# Side-chain swaps in a minibinder against a sigma-70 region 2 protein

The starting design is a four-helix minibinder of 70 residues, modelled against an RNA polymerase sigma-70 region 2 domain-containing protein from the PVC group. Every structure and outcome described here is a model prediction, not an experimental result.

Target sequence (possibly one domain of the protein): MPDPKDEHERFTRLFVAHEPDVLRAILPFVPHRADAREVLQETAVALWRHFDSYDPARPFAAWACGFARVEVLRFLRGASRRRQLTERAAAALMTTRGEMAGELGEQEAHLRTCLGRLPAAQRAVVEGYYLHDRPVEALARDTGLTAEAVYKTLQRARRALAECVRGKTFAGDRHD

Starting binder sequence: MSAEEAVRELIKEGGTADDILSVIDDGDKELLGILWRVLFRLIDSGDDLSEEQKDRVMDFYLSAMFRRNR

Backbone model:
């Protein structure tokens, strides 16, 4: 790509100047602001990939909104699929109601045993985050860690807990 | 379709705890317990899940377990 620095600067100026128009094209279909920003970002990526084919004699906003419309449809298709699967999962859980009553105590006790095996610092972060609903920023302050370090601690703890939970079966399982 | 199969498909499509918790009454402790047990089965038998998907299942499992106490 010859002159990629100059092309990137030109694209950025055009995109910033017309970002409100692009967002205006997205919002009627994707009213949740965080999702609309995701679609806007994907639109920007697609526009940049095709910027070499942009005809400067044509309005940038019209060209950009064409890409936005494609990205909106892609987003809505994925969201519709997840919504359908979510509803099926919820319905299946409701159908299961009553069949599993009375079995949860042993599984909870096993998880509590696994929590007790965590290094004390990891267990404190896990309990603060999941049991006490403490935000990561509060946990970072309490532990002297950065927010990133708290996220990493949670990830390591989740991996250790998953291994522990999988490592044992309870007495009373059918044939295990 | 079993509850385990339905939740597995949701996870594979990029679904999260918030997806299911937005549809069911998350004050319904019995449903949360059922969800928690389904997630346990996925932890145990999730051979077809990526490492990121397995981490998401475990995050969801812990969230469901502890939210039963609300």
């Amino acid at each position: 790509m010859p002159d990629p620095k100059d092309e990137h600067e030109r694209f950025t100026r055009l995109f910033v100047a017309h970002e409100p128009d692009v967002l205006r094209a997205i919002l009627p279909f994707v009213p949740h602001r965080a999702d609309a920003r995701e679609v806007l970002q994907e639109t920007a990526v697609a526009l940049w990939r095709h910027f070499d084919s942009y005809d400067p004699a044509r309005p940038f906003a019209a060209w950009a909104c064409g890409f936005a419309r494609v990205e909106v449809l892609r987003f809505l298709r994925g969201a519709s699929r997840r919504r359908q699967l979510t509803e099926r999962a919820a319905a299946a859980l409701m159908t299961t109601r009553g069949e599993m009553a009375g079995e949860l105590g042993e599984q909870e006790a096993h998880l509590r045993t696994c929590l007790g095996r965590l290094p004390a610092a990891q267990r404190a972060v896990v309990e603060g985050y999941y049991l006490h609903d403490r935000p990561v920023e509060a946990l970072a302050r309490d532990t002297g860690l950065t927010a990133e370090a708290v996220y990493k601690t949670l990830q390591r703890a989740r991996r250790a807990l998953a291994e522990c939970v999988r490592g044992k079966t309870f007495a009373g399982d059918r044939h295990d | 379709m079993s509850a385990e199969e339905a939740v597995r498909e949701l996870i594979k499509e990029g679904g999260t705890a918030d997806d299911i918790l937005s549809v069911i009454d998350d004050g319904d402790k019995e449903l949360l317990g059922i969800l928690w047990r389904v997630l346990f089965r996925l932890i145990d038998s999730g051979d077809d899940l990526s490492e990121e998907q397995k981490d998401r299942v475990m995050d969801f499992y812990l969230s469901a377990m502890f939210r039963r106490n609300r």

Below, positions up to 70 belong to the binder and all higher numbers to the target. Binder helix 1 lies along the target helix running from R81 to L93, and helix 2 touches it at T86. Helix 3 reaches from target L93 and R97, past M100 and L104, to V165 and R166. Helix 4 covers target L111, Y130, L131, R158 and L161.

Each round applies one or more swaps to the best design so far, called the template, and is compared with it.

## Round 1: L62K

Binder L62, in helix 4, sits among target L111, Y130, R158 and L161. The model says L62K greatly weakens the interface, so the template stays.

The pose shifts, and the lysine lies against Y129 and Y130, forming a salt bridge with D133. Binder I34 and R37 also lose target M100. The leucine's site is largely nonpolar, and a charge that is costly to bury there probably drives the rearrangement.

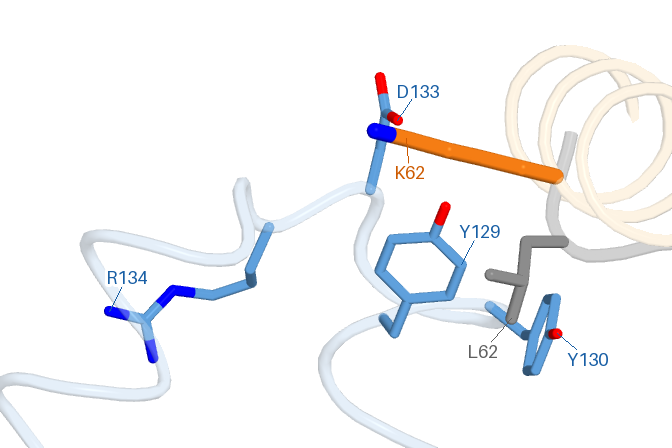
L62K near target Y129, Y130, D133 and R134, with the old binder laid onto the new pose; in close-ups the old side chain is gray, the new one orange and target residues blue. Dashes in these pictures mark polar contacts in a single prediction; some don't hold up in repeat predictions, and the text doesn't count them.

## Round 2: W36N

Binder W36, in helix 3, rests against target L104, E108 and L111. The binder with W36N is predicted to be a comparable hit to the template, and the swap is not kept.

The asparagine only grazes Q107. Since the tryptophan's contacts disappear at no evident cost, the large ring seems to contribute little overall.

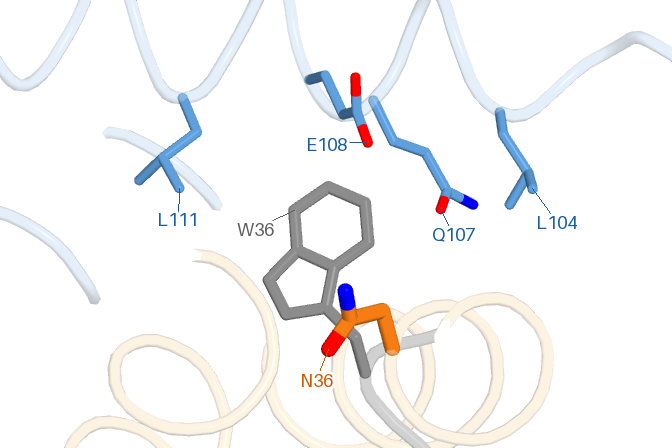
W36N with target L104, Q107, E108 and L111.

## Round 3: I43N + D59S + R68A

Binder I43 touches target A162 and R166, D59 hydrogen-bonds to Y130, and R68 forms a salt bridge with E108. Together, I43N + D59S + R68A leave the predicted hold on the target about as it was, and none is retained.

N43 hydrogen-bonds to R166 and the A162 backbone, S59 preserves the bond to Y130, and A68 makes no lasting contact. The salt bridge from binder R37 to target E103 also goes. Gains may offset losses, but the swaps cannot be judged separately.

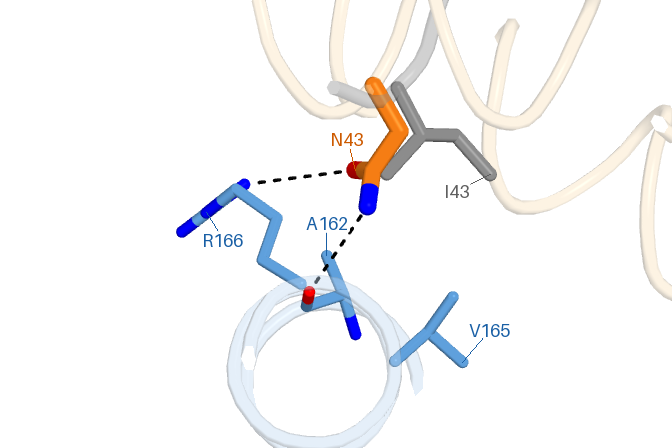
I43N with target A162, V165 and R166.

## Round 4: F40M

Binder F40, in helix 3, leans on target V165. The model says F40M leaves the interface essentially intact, and the template is unchanged.

Methionine reaches the same valine, suggesting that a flexible nonpolar chain serves here as well as an aromatic ring.

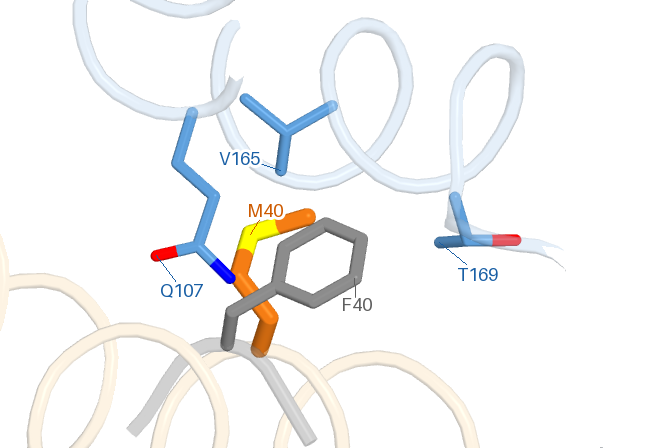
F40M with target Q107, V165 and T169.

## Round 5: A3V + I34A + R37N

Binder A3 touches target A92 and L93, while I34 contacts L93, T96, R97 and M100. R37 lies along M100, E103, L104 and Q107, with a salt bridge to E103. The binder with A3V + I34A + R37N is predicted to be a stronger hit and becomes the template.

V3 keeps the alanine's partners, and A34 retains only R97. N37 stays against M100 and L104 and hydrogen-bonds to Q107 instead of pairing with E103. Shorter side chains may let helix 3 settle more comfortably, although no single swap can take the credit.

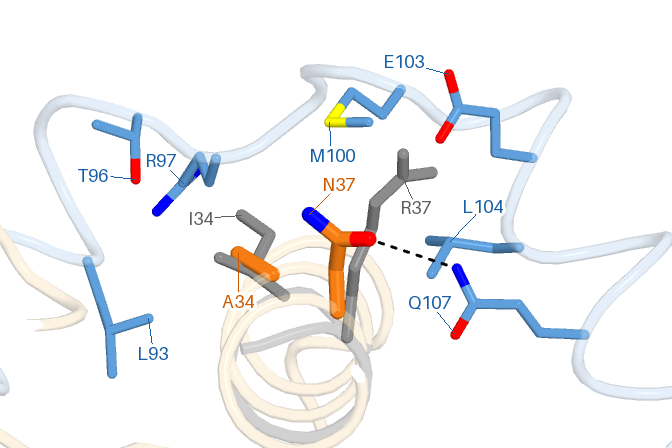
R37N and I34A with target L93, T96, R97, M100, E103, L104 and Q107.

## Round 6: F40N

In the new template, binder F40 touches target Q107 as well as V165. F40N makes the predicted hold tighter and is carried forward.

The asparagine gives up V165 and hydrogen-bonds to Q107, while binder Y61 picks up the valine. Methionine made no difference on the earlier template, so the benefit plausibly comes from giving the glutamine's amide a polar partner.

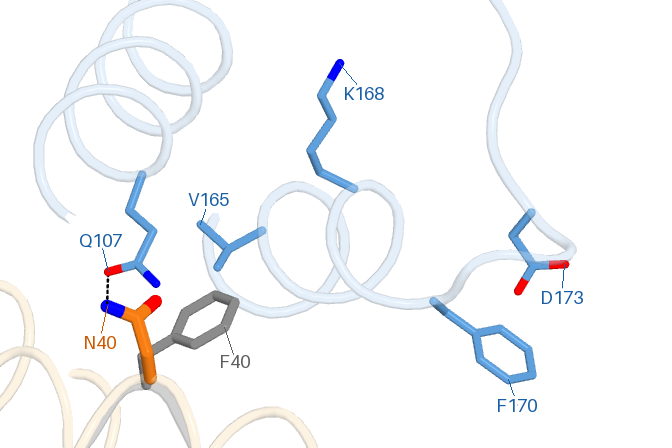
F40N with target Q107, V165, K168, F170 and D173.

## Round 7: M1R + E13H + E30K

Binder M1 only brushes target R88. E13 lies against R81 and L85 and has a backbone hydrogen bond with R82, while E30 forms a salt bridge with R97 and touches G98. The model says M1R + E13H + E30K weakens the interface, and the set is discarded.

R1 finds no stable partner, H13 keeps the glutamate's contacts, and K30 touches R97 without the salt bridge. Removing acids and adding bases beside an arginine-rich surface is probably unfavorable, though the responsible swap is not isolated.

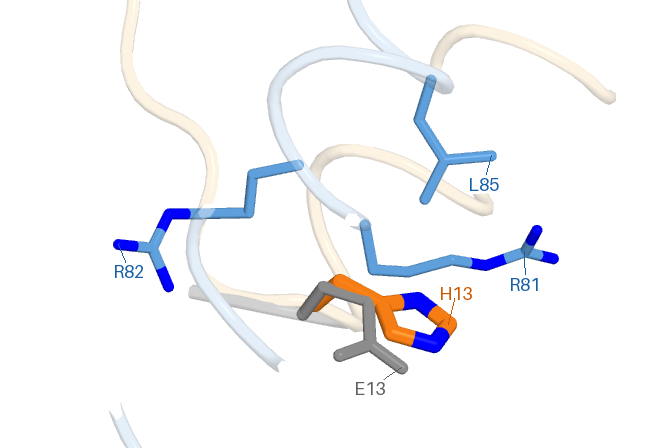
E13H with target R81, R82 and L85.

## Round 8: E13P

Binder E13, in helix 1, again starts from its contacts with target R81, R82 and L85. The binder with E13P is predicted to be a far weaker hit than the template, which stands.

Proline hardly reaches R82. Binder L10 loses that arginine too, and farther away N40 and I43 lose contact with Q107 and V165, respectively. Lacking an amide hydrogen, proline probably distorts the helix in addition to removing the acid.

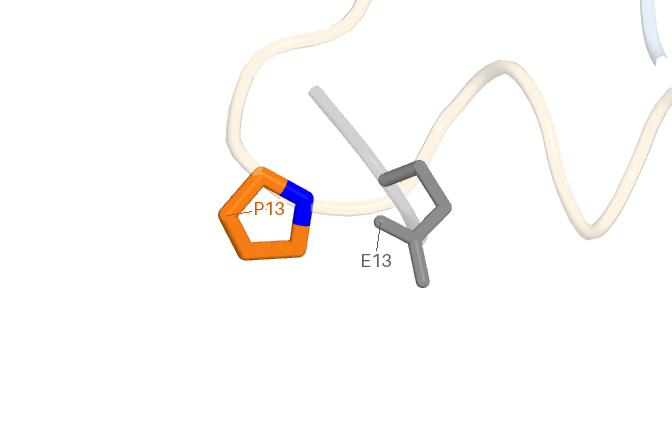
E13P, with the old binder laid onto the new pose and no target residue near enough to be drawn.

## Round 9: A6I

Binder A6, in helix 1, faces target A89. A6I leaves the modelled hold much as it was and is not adopted.

Isoleucine extends to L85 and R88 while keeping A89, and binder I43 loses its backbone hydrogen bond with R166. There appears to be room for a branched side chain here, but little net reward.

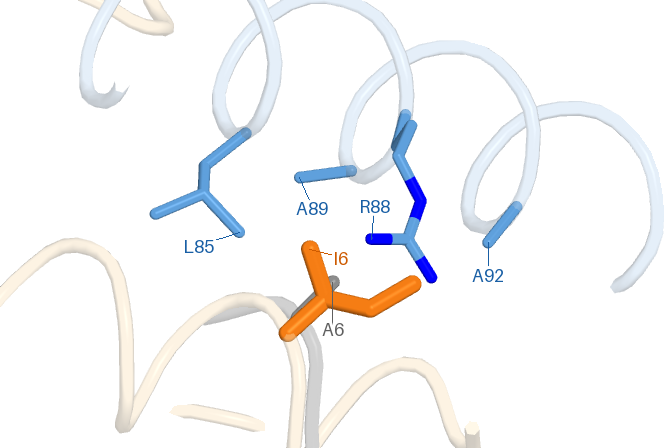
A6I with target L85, R88, A89 and A92.

## Round 10: I20Y

Binder I20, in helix 2, makes only glancing contact with target T86, A89 and L93. The model says I20Y weakens the interface, so isoleucine stays.

Tyrosine presses against all of these and A90, and the backbone bond between binder I43 and target R166 is lost. That bond also went in round 9 without penalty, so the contacts do not explain the result. The ring may be too bulky for the space between the helices.

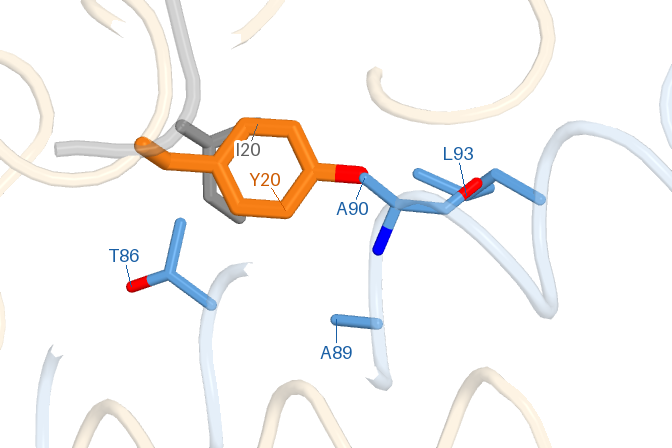
I20Y with target T86, A89, A90 and L93.

## Round 11: E13Y + E30W + L35H

Binder E13 sits by target R81, R82 and L85, E30 pairs with R97 beside G98, and L35 rests on L93. The binder with E13Y + E30W + L35H is predicted to be a much weaker hit and is set aside.

Y13 spreads to G78, W30 covers R97, M100, A101 and L104, and H35 adds M100 and a hydrogen bond to T96. However, the E30 salt bridge and the E13 backbone bond are gone, and binder W36 loses L104 and E108. Added bulk may displace helix 3, and lost negative charge may compound the problem; the individual effects are unresolved.

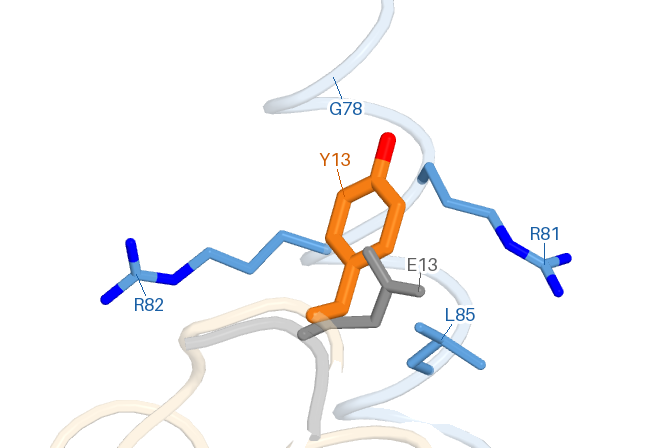
E13Y with target G78, R81, R82 and L85.

## Round 12: W36I

Binder W36 now contacts target L104, Q107 and E108. W36I tightens the predicted hold, and this design becomes the template.

Isoleucine touches only L104, but helix 4 gains contacts: binder Y61 leaves V165 to hydrogen-bond with Q107, M65 also reaches Q107, and S63 meets Y130. Removing the ring may let that helix settle. Asparagine gave no gain in round 2, so keeping a nonpolar contact with L104 may also matter, although the templates differ.

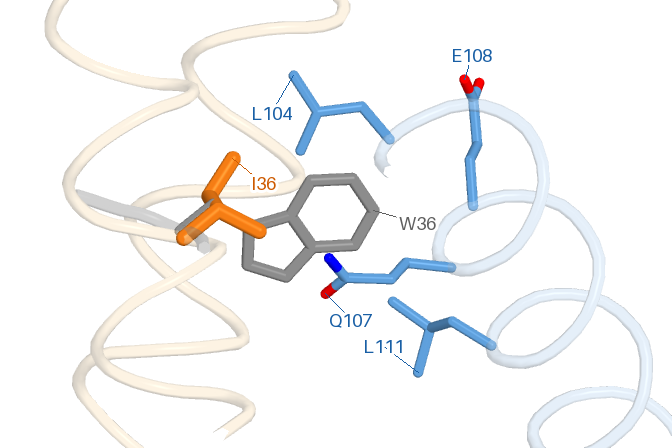
W36I with target L104, Q107, E108 and L111.

## Round 13: E9S

Binder E9, in helix 1, touches target L85. The model says E9S leaves the interface about as strong, and the swap is not taken up.

Serine still meets L85, although binder E13 loses its backbone bond with R82. The charge at position 9 appears dispensable, consistent with its having no salt-bridge partner on the target.

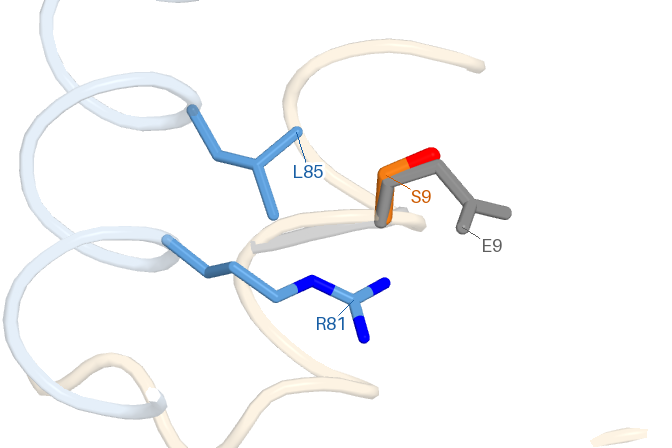
E9S with target R81 and L85.

## Round 14: E9Y

The same glutamate, resting on target L85, is swapped for an aromatic residue. The binder with E9Y is a comparable hit in the prediction, and E9 remains.

Tyrosine likewise contacts only L85. With small, acidic and aromatic residues faring alike, this position probably lies at a permissive edge of the interface.

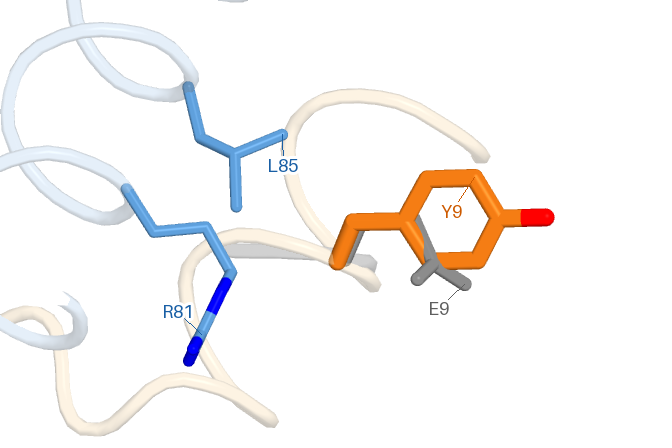
E9Y with target R81 and L85.

## Round 15: E30S

In this template, binder E30 touches target R97 without a salt bridge. E30S leaves the computed hold about the same and is not carried forward.

Serine keeps the contact, and binder L31 also reaches R97. The acid seems unnecessary here, perhaps because binder D28 already pairs with that arginine. This cautions against blaming rounds 7 and 11 on the loss of E30 alone.

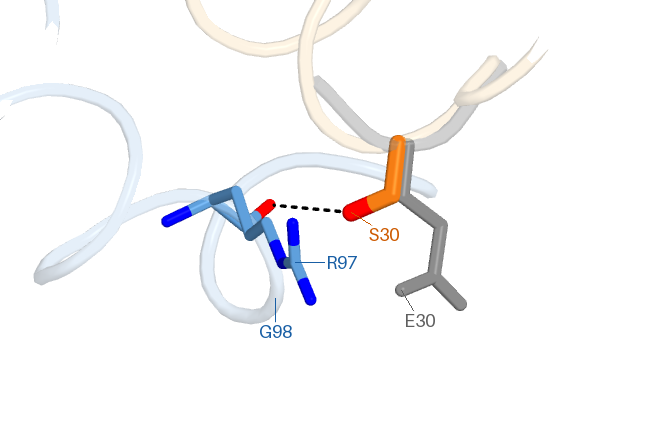
E30S with target R97 and G98.

## Round 16: A34D

Binder A34 lies just within reach of target L93, T96 and R97. The model says A34D leaves the interface at a similar strength, so alanine stays.

Aspartate hydrogen-bonds to the backbone at G98 and M100, and it and binder V38 both touch M100. The new bonds may only repay the cost of stripping water from the carboxylate.

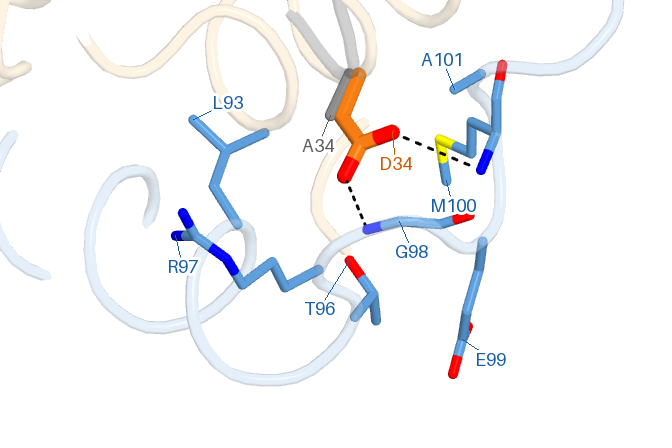
A34D with target L93, T96, R97, G98, E99, M100 and A101.

## Round 17: S63I

Binder S63, in helix 4, touches target Y130. The binder with S63I is expected to be a comparable hit, and the template is retained.

Isoleucine meets the same ring, and binder I24 gains a contact with A90. Y130 is already flanked by binder D59, L62 and F66, so further nonpolar surface probably adds little.

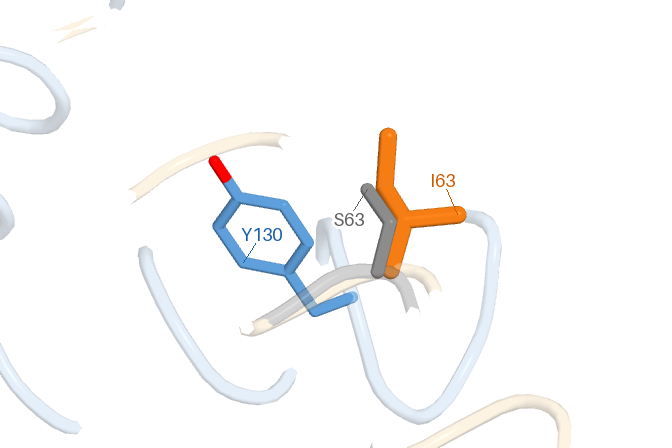
S63I with target Y130.

## Round 18: L62M

Binder L62 still occupies the site formed by target L111, Y130, R158 and L161. L62M leaves the predicted hold roughly where it was, and leucine is kept.

Methionine retains L111, Y130 and L161 but not R158, against which binder D59 now rests in place of D55. Set beside the lysine of round 1, this suggests that the site accepts a change of shape more readily than a charge.

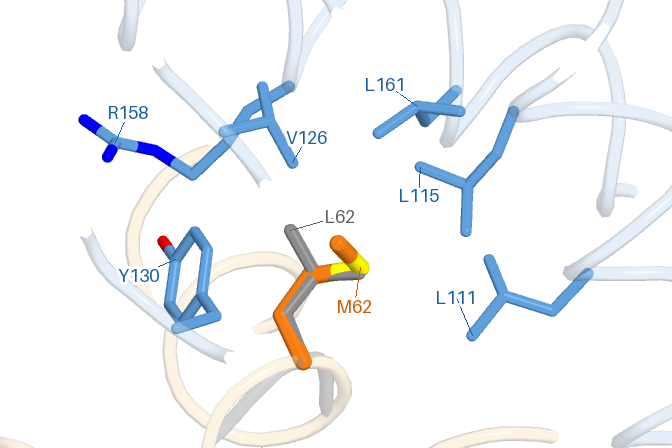
L62M with target L111, L115, V126, Y130, R158 and L161.

## The final design

The best design is the template from round 12, carrying A3V + I34A + W36I + R37N + F40N. It is predicted to bind far better than the starting design, and its interface is modelled with confidence.

Final binder sequence: MSVEEAVRELIKEGGTADDILSVIDDGDKELLGALINVLNRLIDSGDDLSEEQKDRVMDFYLSAMFRRNR

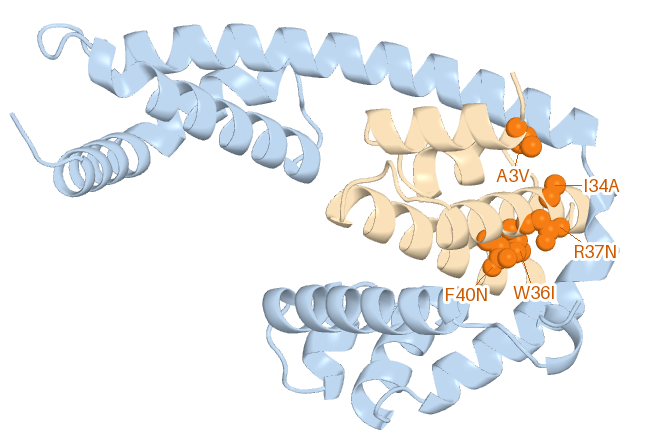
The whole final complex, with the target in pale blue, the binder in pale orange and side chains that differ from the start as orange spheres.

## What this target wants from a binder

The predictions favor a nonpolar side chain, leucine or methionine, at binder position 62, facing target L111, Y130 and L161. In the final model, binder M58, M65 and F66 extend this patch, and D55 and D59 border it with polar bonds to target R158 and Y130. Binder V3, L10, L31 and L35 provide a second nonpolar face against target L85, A92, L93 and M94. Most of these supporting positions are never varied alone, so their roles are inferred from contacts.

Along helix 3, the predictions favor modest side chains: isoleucine at 36 against target L104, and asparagine at 40 beside Q107. Asparagine at 37 also bonds to Q107, though it arrives together with V3 and A34. Acids suit the target's arginines, with binder E13 pairing with R81 and D28 with R97. Every design that replaces E13 fares worse, but only proline is tested alone.

Binder positions 6, 9, 30, 34 and 63 tolerate the single swaps tried, with no predicted gain. The predictions argue against lysine at 62, proline at 13, tyrosine at 20, and sets of swaps that trade the arginine-facing acids for basic or bulky residues. Overall, they favor side chains matched in size and polarity to their site over those that simply touch more of the target.